# Nanobody mutants against ribosome-binding factor A

The target was ribosome-binding factor A from a Marinimicrobia bacterium: MVKLNTKPFARSERVEQQVLKTINQILLKDLDLRKYGFLTFSDVKMTSDLKHANLFYSIINPTKDLKIINKELNLLVPTFRKYLSMSLKLRSTPTLKFIYDDSFEQFQKINELMKKID

The starting nanobody, numbered sequentially along its chain: DVQLVESGGGLVQPGGSLRLSCAASESISIFPFMAWYRQGPGEQRELVAVIFLNGKILYADSVKGRFTISRDNAKNMVYLLMSNLRPEDTAVYYCNRRKRGPWGQGTQVTVSS

Predicted structure:
């Protein structure tokens, strides 16, 4: 195994990885979001002061309009913040926003793509 | 972020095979998926194959049946076995855990007629 770059991660990148790990563990153990389709959290982007986090998610074969799913997920922010505060030792738990990530849309059925485009 | 080093590319004749490797600097089991992308000359980077932690695998239509993605969490490795290669498969291949950078240097695959 060859490493090309050994620079330490930025502080925000280390926290982003920990948040990503924790959020996906919540899906495995504590919350079942299969009612929305095959949902996965793909990325976490935080502000440098660690006060705000965007949680990017993708869905394969969504069961509802994507805007409705996004609204419902963002209603779960207090629940996700509770789990994060229990798992992470941050001075304060960041604000959260769930943002749709279209990376896997080429794998979706055409009827779901037509719903999204409308 | 995790550092990813791609290897295994080379020059191959049409119909040939190559196995690409992606070595990660830390555990890949914390990421919900790993993926291979490729970028041909003058083209946009495109998603080729995805492997999820739960074992689900997705392939772009252009490579389905010819490419196989796999992972070894104990070794922090992701692989792309490419069979029946075509000139259209000529590209720089990248692995990543997400669609945004940073990107590694990639590994060049050239299929010459």
């Amino acid at each position: 195994m060859v490493k090309l770059n050994t620079k330490p991660f930025a502080r925000s990148e280390r926290v982003e990885q920990q948040v990503l790990k924790t959020i996906n563990q919540i899906l495995l153990k504590d919350l079942d979001l299969r009612k929305y389709g095959f949902l996965t959290f793909s990325d976490v982007k935080m502000t440098s002061d660690l006060k705000h986090a965007n949680l990017f998610y993708s869905i394969i074969n969504p069961t509802k309009d994507l805007k409705i799913i996004n609204k419902e997920l963002n209603l779960l922010v207090p629940t996700f913040r509770k789990y994060l505060s229990m798992s992470l030792k941050l001075r304060s738990t960041p604000t959260l926003k769930f943002i749709y990530d279209d990376s896997f849309e080429q794998f979706q059925k055409i009827n779901e793509l037509m719903k999204k485009i409308d | 972020d995790v550092q990813l080093v791609e290897s295994g590319g080379g020059l191959v004749q049409p119909g040939g095979s190559l196995r690409l490797s992606c070595a990660a600097s830390e555990s890949i089991s914390i990421f919900p998926f790993m993926a291979w992308y490729r970028q041909g000359p003058g083209e946009q980077r495109e998603l080729v194959a995805v492997i999820f932690l739960n074992g689900k695998i997705l392939y772009a239509d252009s490579v389905k049946g010819r490419f196989t993605i796999s992972r070894d969490n104990a070794k922090n490795m992701v692989y792309l076995l490419m069979s029946n290669l075509r000139p259209e498969d000529t590209a720089v291949y990248y692995c990543n855990r997400r669609k945004r950078g940073p990107w590694g240097q990639g590994t060049q695959v050239t299929v010459s007629s």

All structures and effects on binding described here were predicted by a model, not measured at the bench.

## The CDR loops and the target's strands

The first mutant was F31N+N54L. In CDR1, F31 had grazed the target's Q17 and L20, while N54 in CDR2 lay against target F38. The pair was predicted to weaken binding greatly. L54 added contact with target L28, but N31 found no steady partner and binder K99 lost its salt bridge to target D102. Removing the aromatic ring may have cost more than leucine gained.

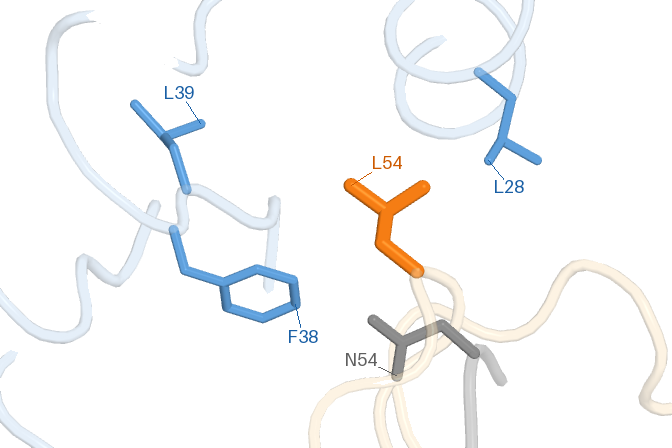
N54L near target L28, F38 and L39, with the old side chain gray, the new one orange and target residues blue. Only one of the repeated predictions is pictured each time, with dashes for its possible hydrogen bonds; the description keeps to bonds found in a majority of the models.

Again from the starting design, I30T+R100V changed I30, which brushed target Q17, and CDR3's R100, which formed a salt bridge with target D43 and a hydrogen bond to the V44 backbone. By the model, this mutant was far less likely to bind. It had no reliable placement, possibly because valine can reproduce neither side-chain interaction.

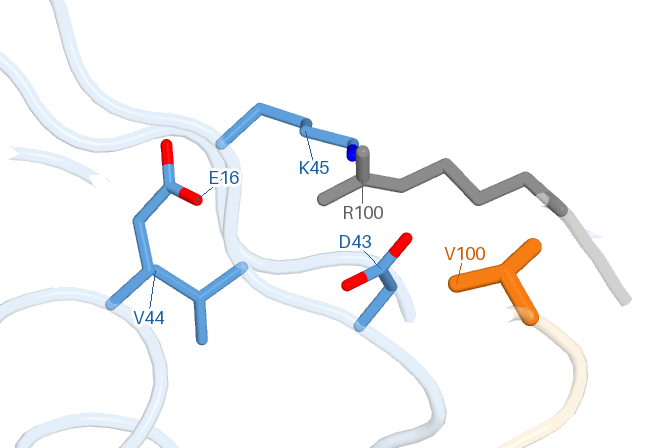
R100V beside target E16, D43, V44 and K45.

N54D+K99P altered the residue against target F38 and the lysine bridging target D101 and D102. The predicted damage was severe. D54 stayed by F38, P99 met target S42 and S103, and binder R100 abandoned target D43 for D101. Proline, uncharged and rigid, probably disrupted how CDR3 met these acids.

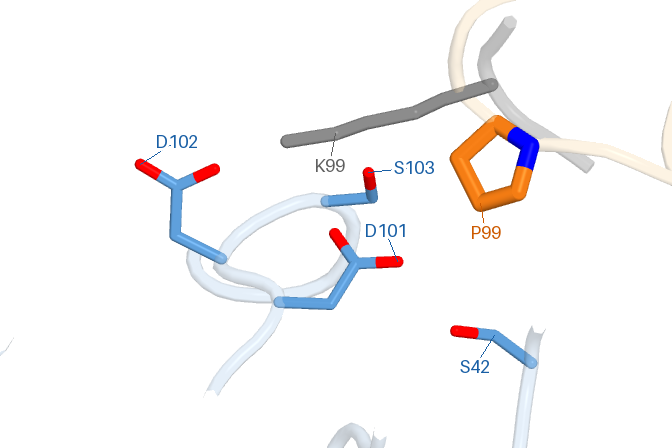
K99P among target S42, D101, D102 and S103.

In F33N+R100Q, the ring against target S42 and F104 was replaced along with the arginine paired with D43. This was expected to hurt badly. N33 retained only F104, and Q100 made no lasting contact, suggesting that a neutral polar group could not stand in for arginine.

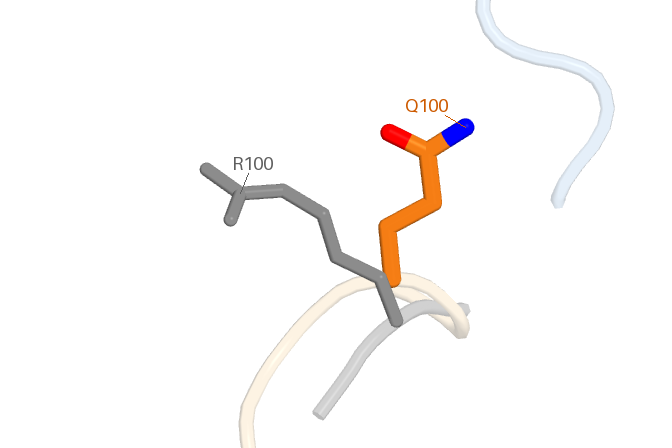
R100Q, with the old binder laid onto the new pose and no target residue near enough to draw.

## Around the target's F38 and F107

K56F+Y59L changed two CDR2 residues: K56 rested against target F38, and Y59 skimmed F107. The mutant was predicted to be harmful. Both replacements kept those partners, while binder D61 gained target I110 and binder D1 lost a hydrogen bond to target Q17. These small shifts offered no clear explanation.

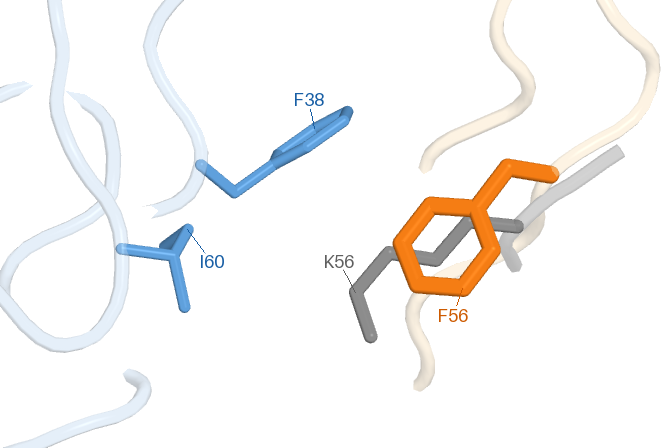
K56F near target F38 and I60.

P32L+R98S replaced a proline nestled against target L20 and N24 and another arginine bridging D43. Predicted binding weakened sharply, and the model could not settle on a complex. A reshaped CDR1 or the lost charge could have been responsible.

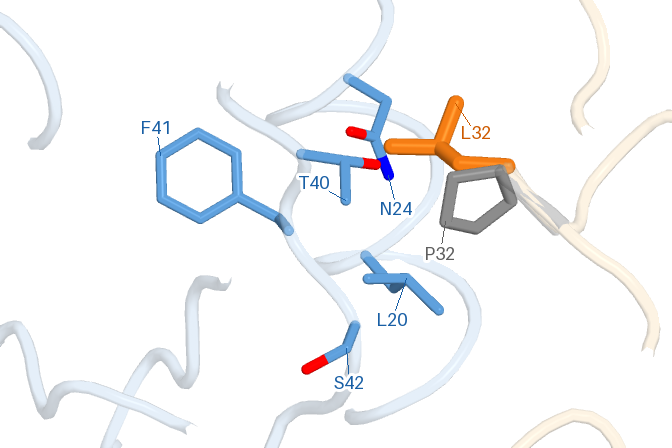
P32L, laid onto the earlier design's pose, near target L20, N24, T40, F41 and S42.

Next came F52V+R100Y. F52 had lain among target F38, I60 and F104, and R100 beside D43. The combination was predicted to be highly damaging and gave no trustworthy pose. Valine was probably too small for that hydrophobic cluster, and tyrosine offered no positive charge.

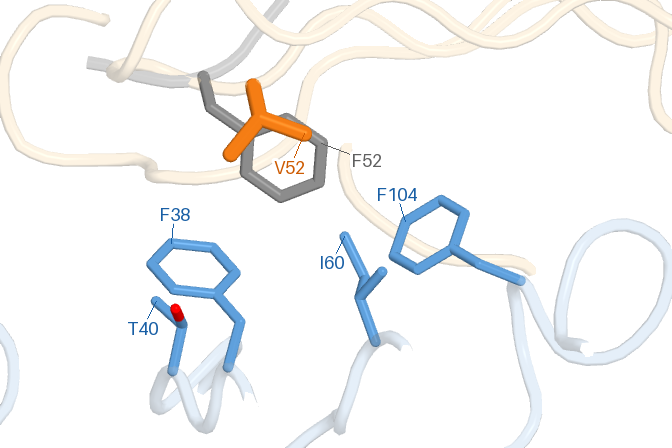
F52V amid target F38, T40, I60 and F104.

N54V+L58F changed the asparagine on target F38 and a leucine touching I60 and F107. It was predicted to strengthen binding and became the best design so far. V54 reached target L28 as well as F38, and F58 kept the leucine's partners. Binder P32 and F52 also gained target T40, and binder F31 pressed closer to target Q17. More nonpolar surface plausibly suited this patch, although L54 had reached L28 too, in a mutant that fared poorly.

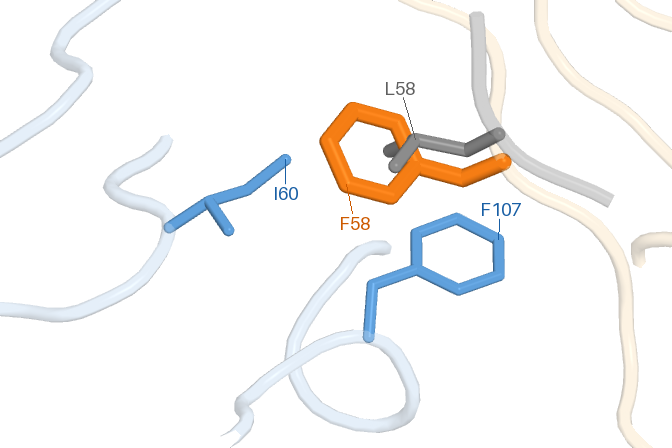
L58F against target I60 and F107.

## The acidic patch and neighboring hydrophobic surface

With V54 and F58 carried forward, I30T+R100S altered I30, now against target K21, and R100, still bridging D43. The model rated binding much less likely and found no dependable arrangement. Serine lacks arginine's reach and charge, though T30 may have contributed.

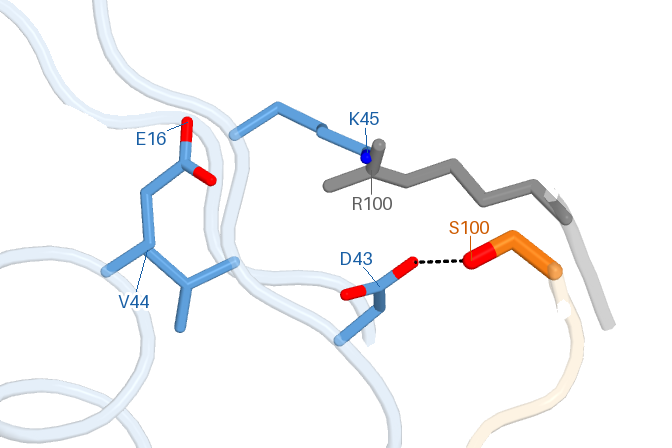
R100S near target E16, D43, V44 and K45.

K56L+F58L replaced the lysine on target F38 and restored leucine against I60 and F107. The pair was predicted to be tolerated, with essentially no change, and was not adopted. Both leucines kept the existing partners, though binder P32 lost target T40. Unless the mutations offset each other, neither the charge at 56 nor the ring at 58 was essential.

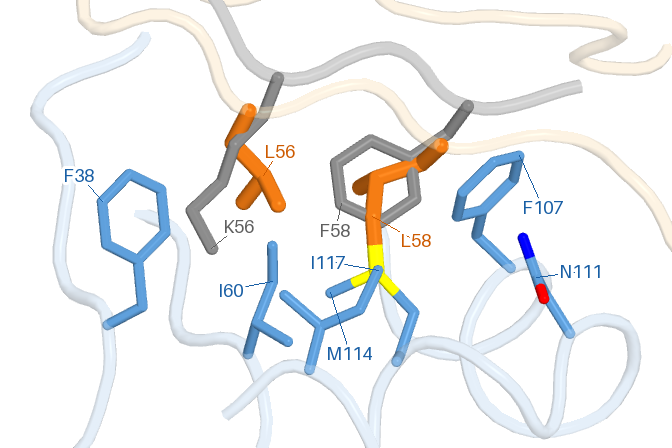
K56L+F58L near target F38, I60, F107, N111, M114 and I117.

F33L+Y59L removed one ring touching target S42 and F104 and another at the edge of F107. A large loss of binding was predicted. L33 held only F104, binder F52 lost that same target residue, and binder R97 lost a salt bridge to target D43. Y59L had now appeared in two unfavorable mutants, hinting that the tyrosine supported CDR2 despite its marginal contact.

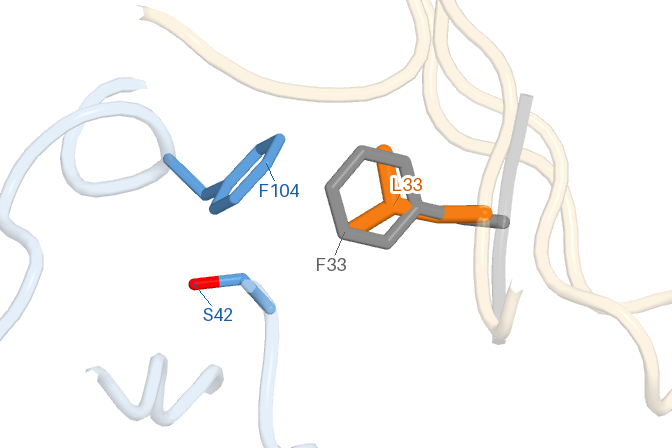
F33L beside target S42 and F104.

F58H+K99R changed the ring on target I60 and F107 and the lysine paired with D102. The mutant was expected to hurt binding. H58 kept its neighbors, and R99 bridged both D101 and D102 while touching S103. Histidine's polarity may have suited the hydrophobic site less well than leucine or phenylalanine, outweighing any electrostatic gain.

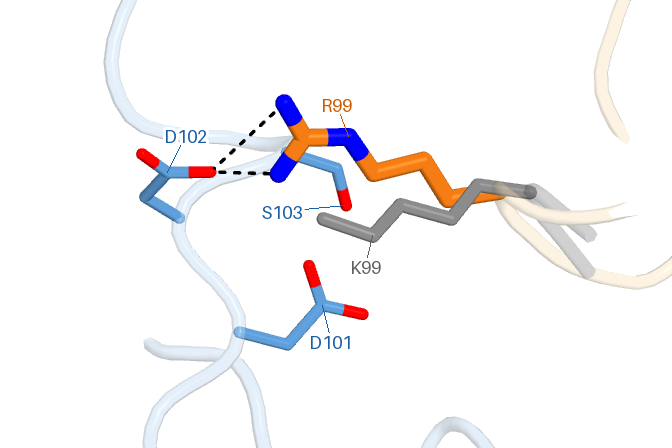
K99R near target D101, D102 and S103.

R97K+R100L replaced two arginines that each formed a salt bridge with target D43. This was predicted to be very harmful. The nanobody shifted, leaving K97 without a stable contact and L100 against target D43 and K45, with a backbone hydrogen bond to D43. Binder R98 picked up target E16 and the V44 backbone, which apparently could not compensate.

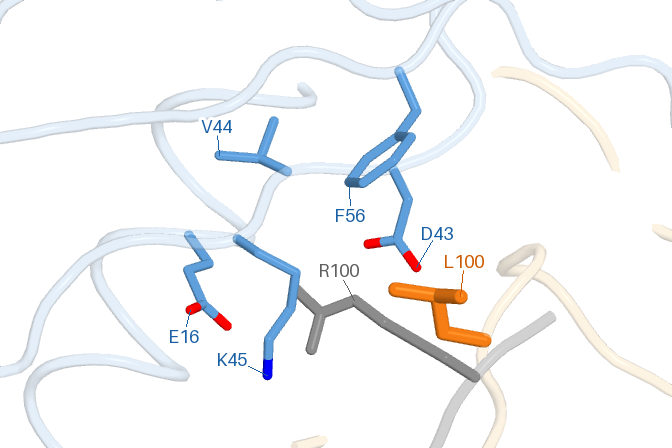
R100L among target E16, D43, V44, K45 and F56.

## The target's F104 region and adjacent helix

F52V+R100T changed the ring contacting target F38, T40, I60 and F104, together with the arginine at D43. By the model, binding became far less likely, and no pose was convincing. As with F52V+R100Y, lost bulk and lost charge could not be separated.

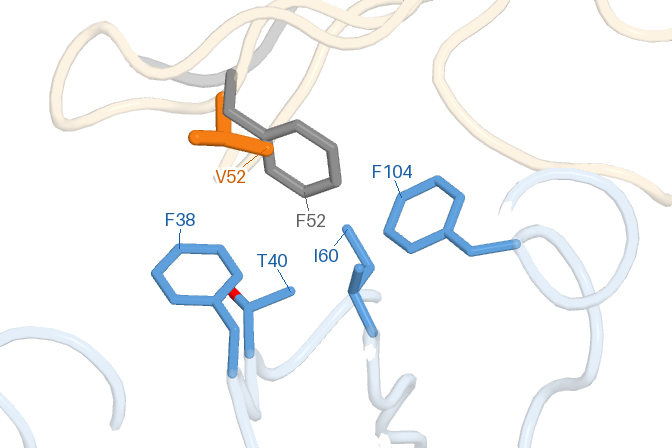
F52V near target F38, T40, I60 and F104.

F52T+K56E changed that same ring and the lysine on target F38. Binding was predicted to weaken drastically. The complex was uncertain even with CDR3 intact, which suggested that F52 mattered in its own right, although a negative charge beside F38 could also have hurt.

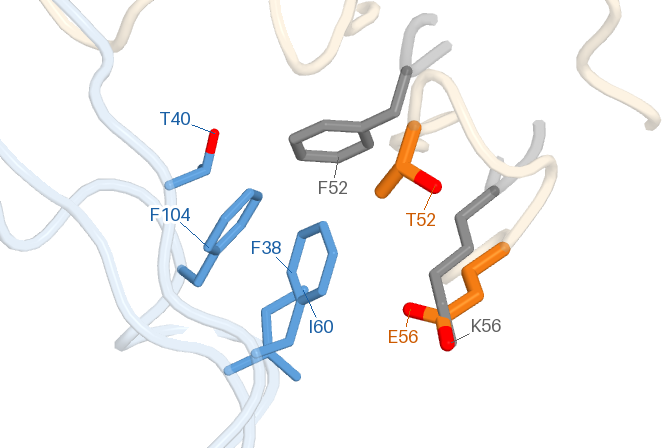
F52T+K56E near target F38, T40, I60 and F104.

I30W+F33L altered the isoleucine on target K21 and the phenylalanine on S42 and F104. The pair was predicted to be advantageous and became the best design so far. W30 spread across target Q17, L20 and K21, and L33 kept both earlier partners, although binder D1, F31 and P32 gave up some contact with the helix. Tryptophan's broad ring probably covered that helix well. L33 was evidently acceptable here, adding to the suspicion of Y59L.

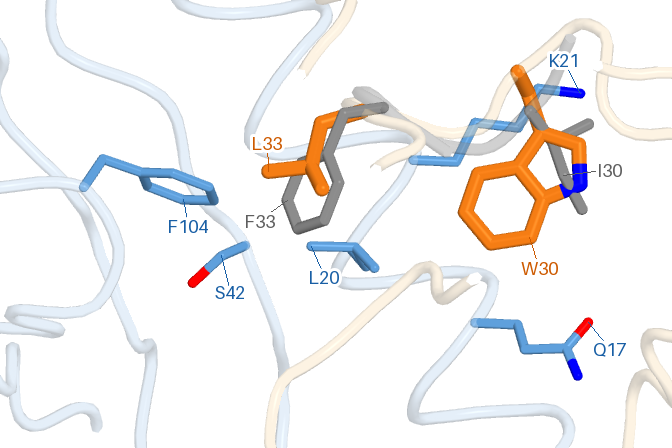
I30W+F33L beside target Q17, L20, K21, S42 and F104.

On that background, W30S+F52I replaced the tryptophan along the helix and the ring among target F38, T40, I60 and F104. The mutant was expected to hurt greatly, and the model could not place it with confidence. Shrinking both side chains probably removed too much buried surface.

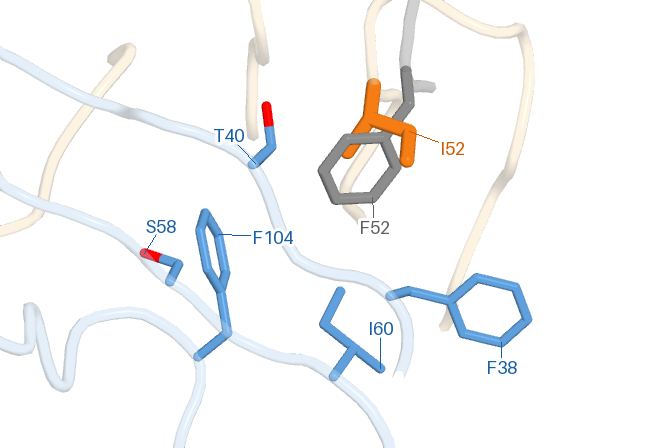
F52I near target F38, T40, S58, I60 and F104.

## The whole interface

The best design overall carried I30W+F33L+N54V+L58F. It had a confidently modelled interface and was predicted to be far more likely to bind than the starting nanobody.

Its sequence: DVQLVESGGGLVQPGGSLRLSCAASESISWFPLMAWYRQGPGEQRELVAVIFLVGKIFYADSVKGRFTISRDNAKNMVYLLMSNLRPEDTAVYYCNRRKRGPWGQGTQVTVSS

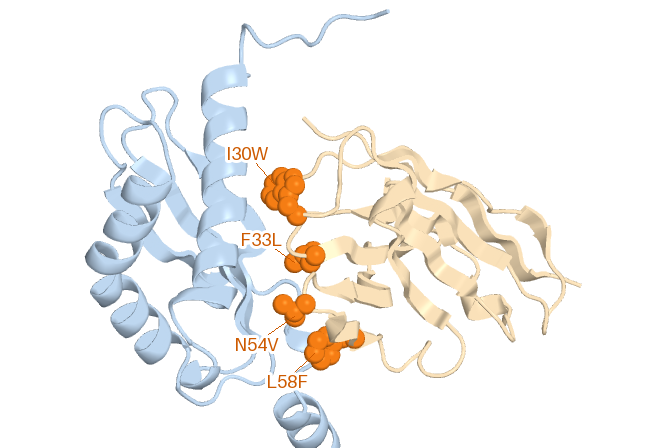
The final complex, with the target pale blue, the nanobody pale orange and side chains that differ from the start as orange spheres.

Because mutations came in pairs, the lessons for single positions remain inferences. The predictions favored hydrophobic coverage of target F38, I60, F104 and F107. On the binder, that meant phenylalanine at 52, valine at 54, and leucine or phenylalanine at 33 and 58, supported by framework L47 and CDR2's V50. Along the target's Q17, L20 and K21 helix, they favored a broad aromatic at binder position 30, with F31 and P32 retained.

They also favored a positively charged CDR3, with binder R98 and R100 facing target D43, R100 additionally reaching E16 and the V44 backbone, and binder K99 facing target D102. The changes to avoid, by the model, were neutral replacements in this basic stretch, smaller side chains at 52, polar ones on the hydrophobic patch, and probably the loss of binder Y59.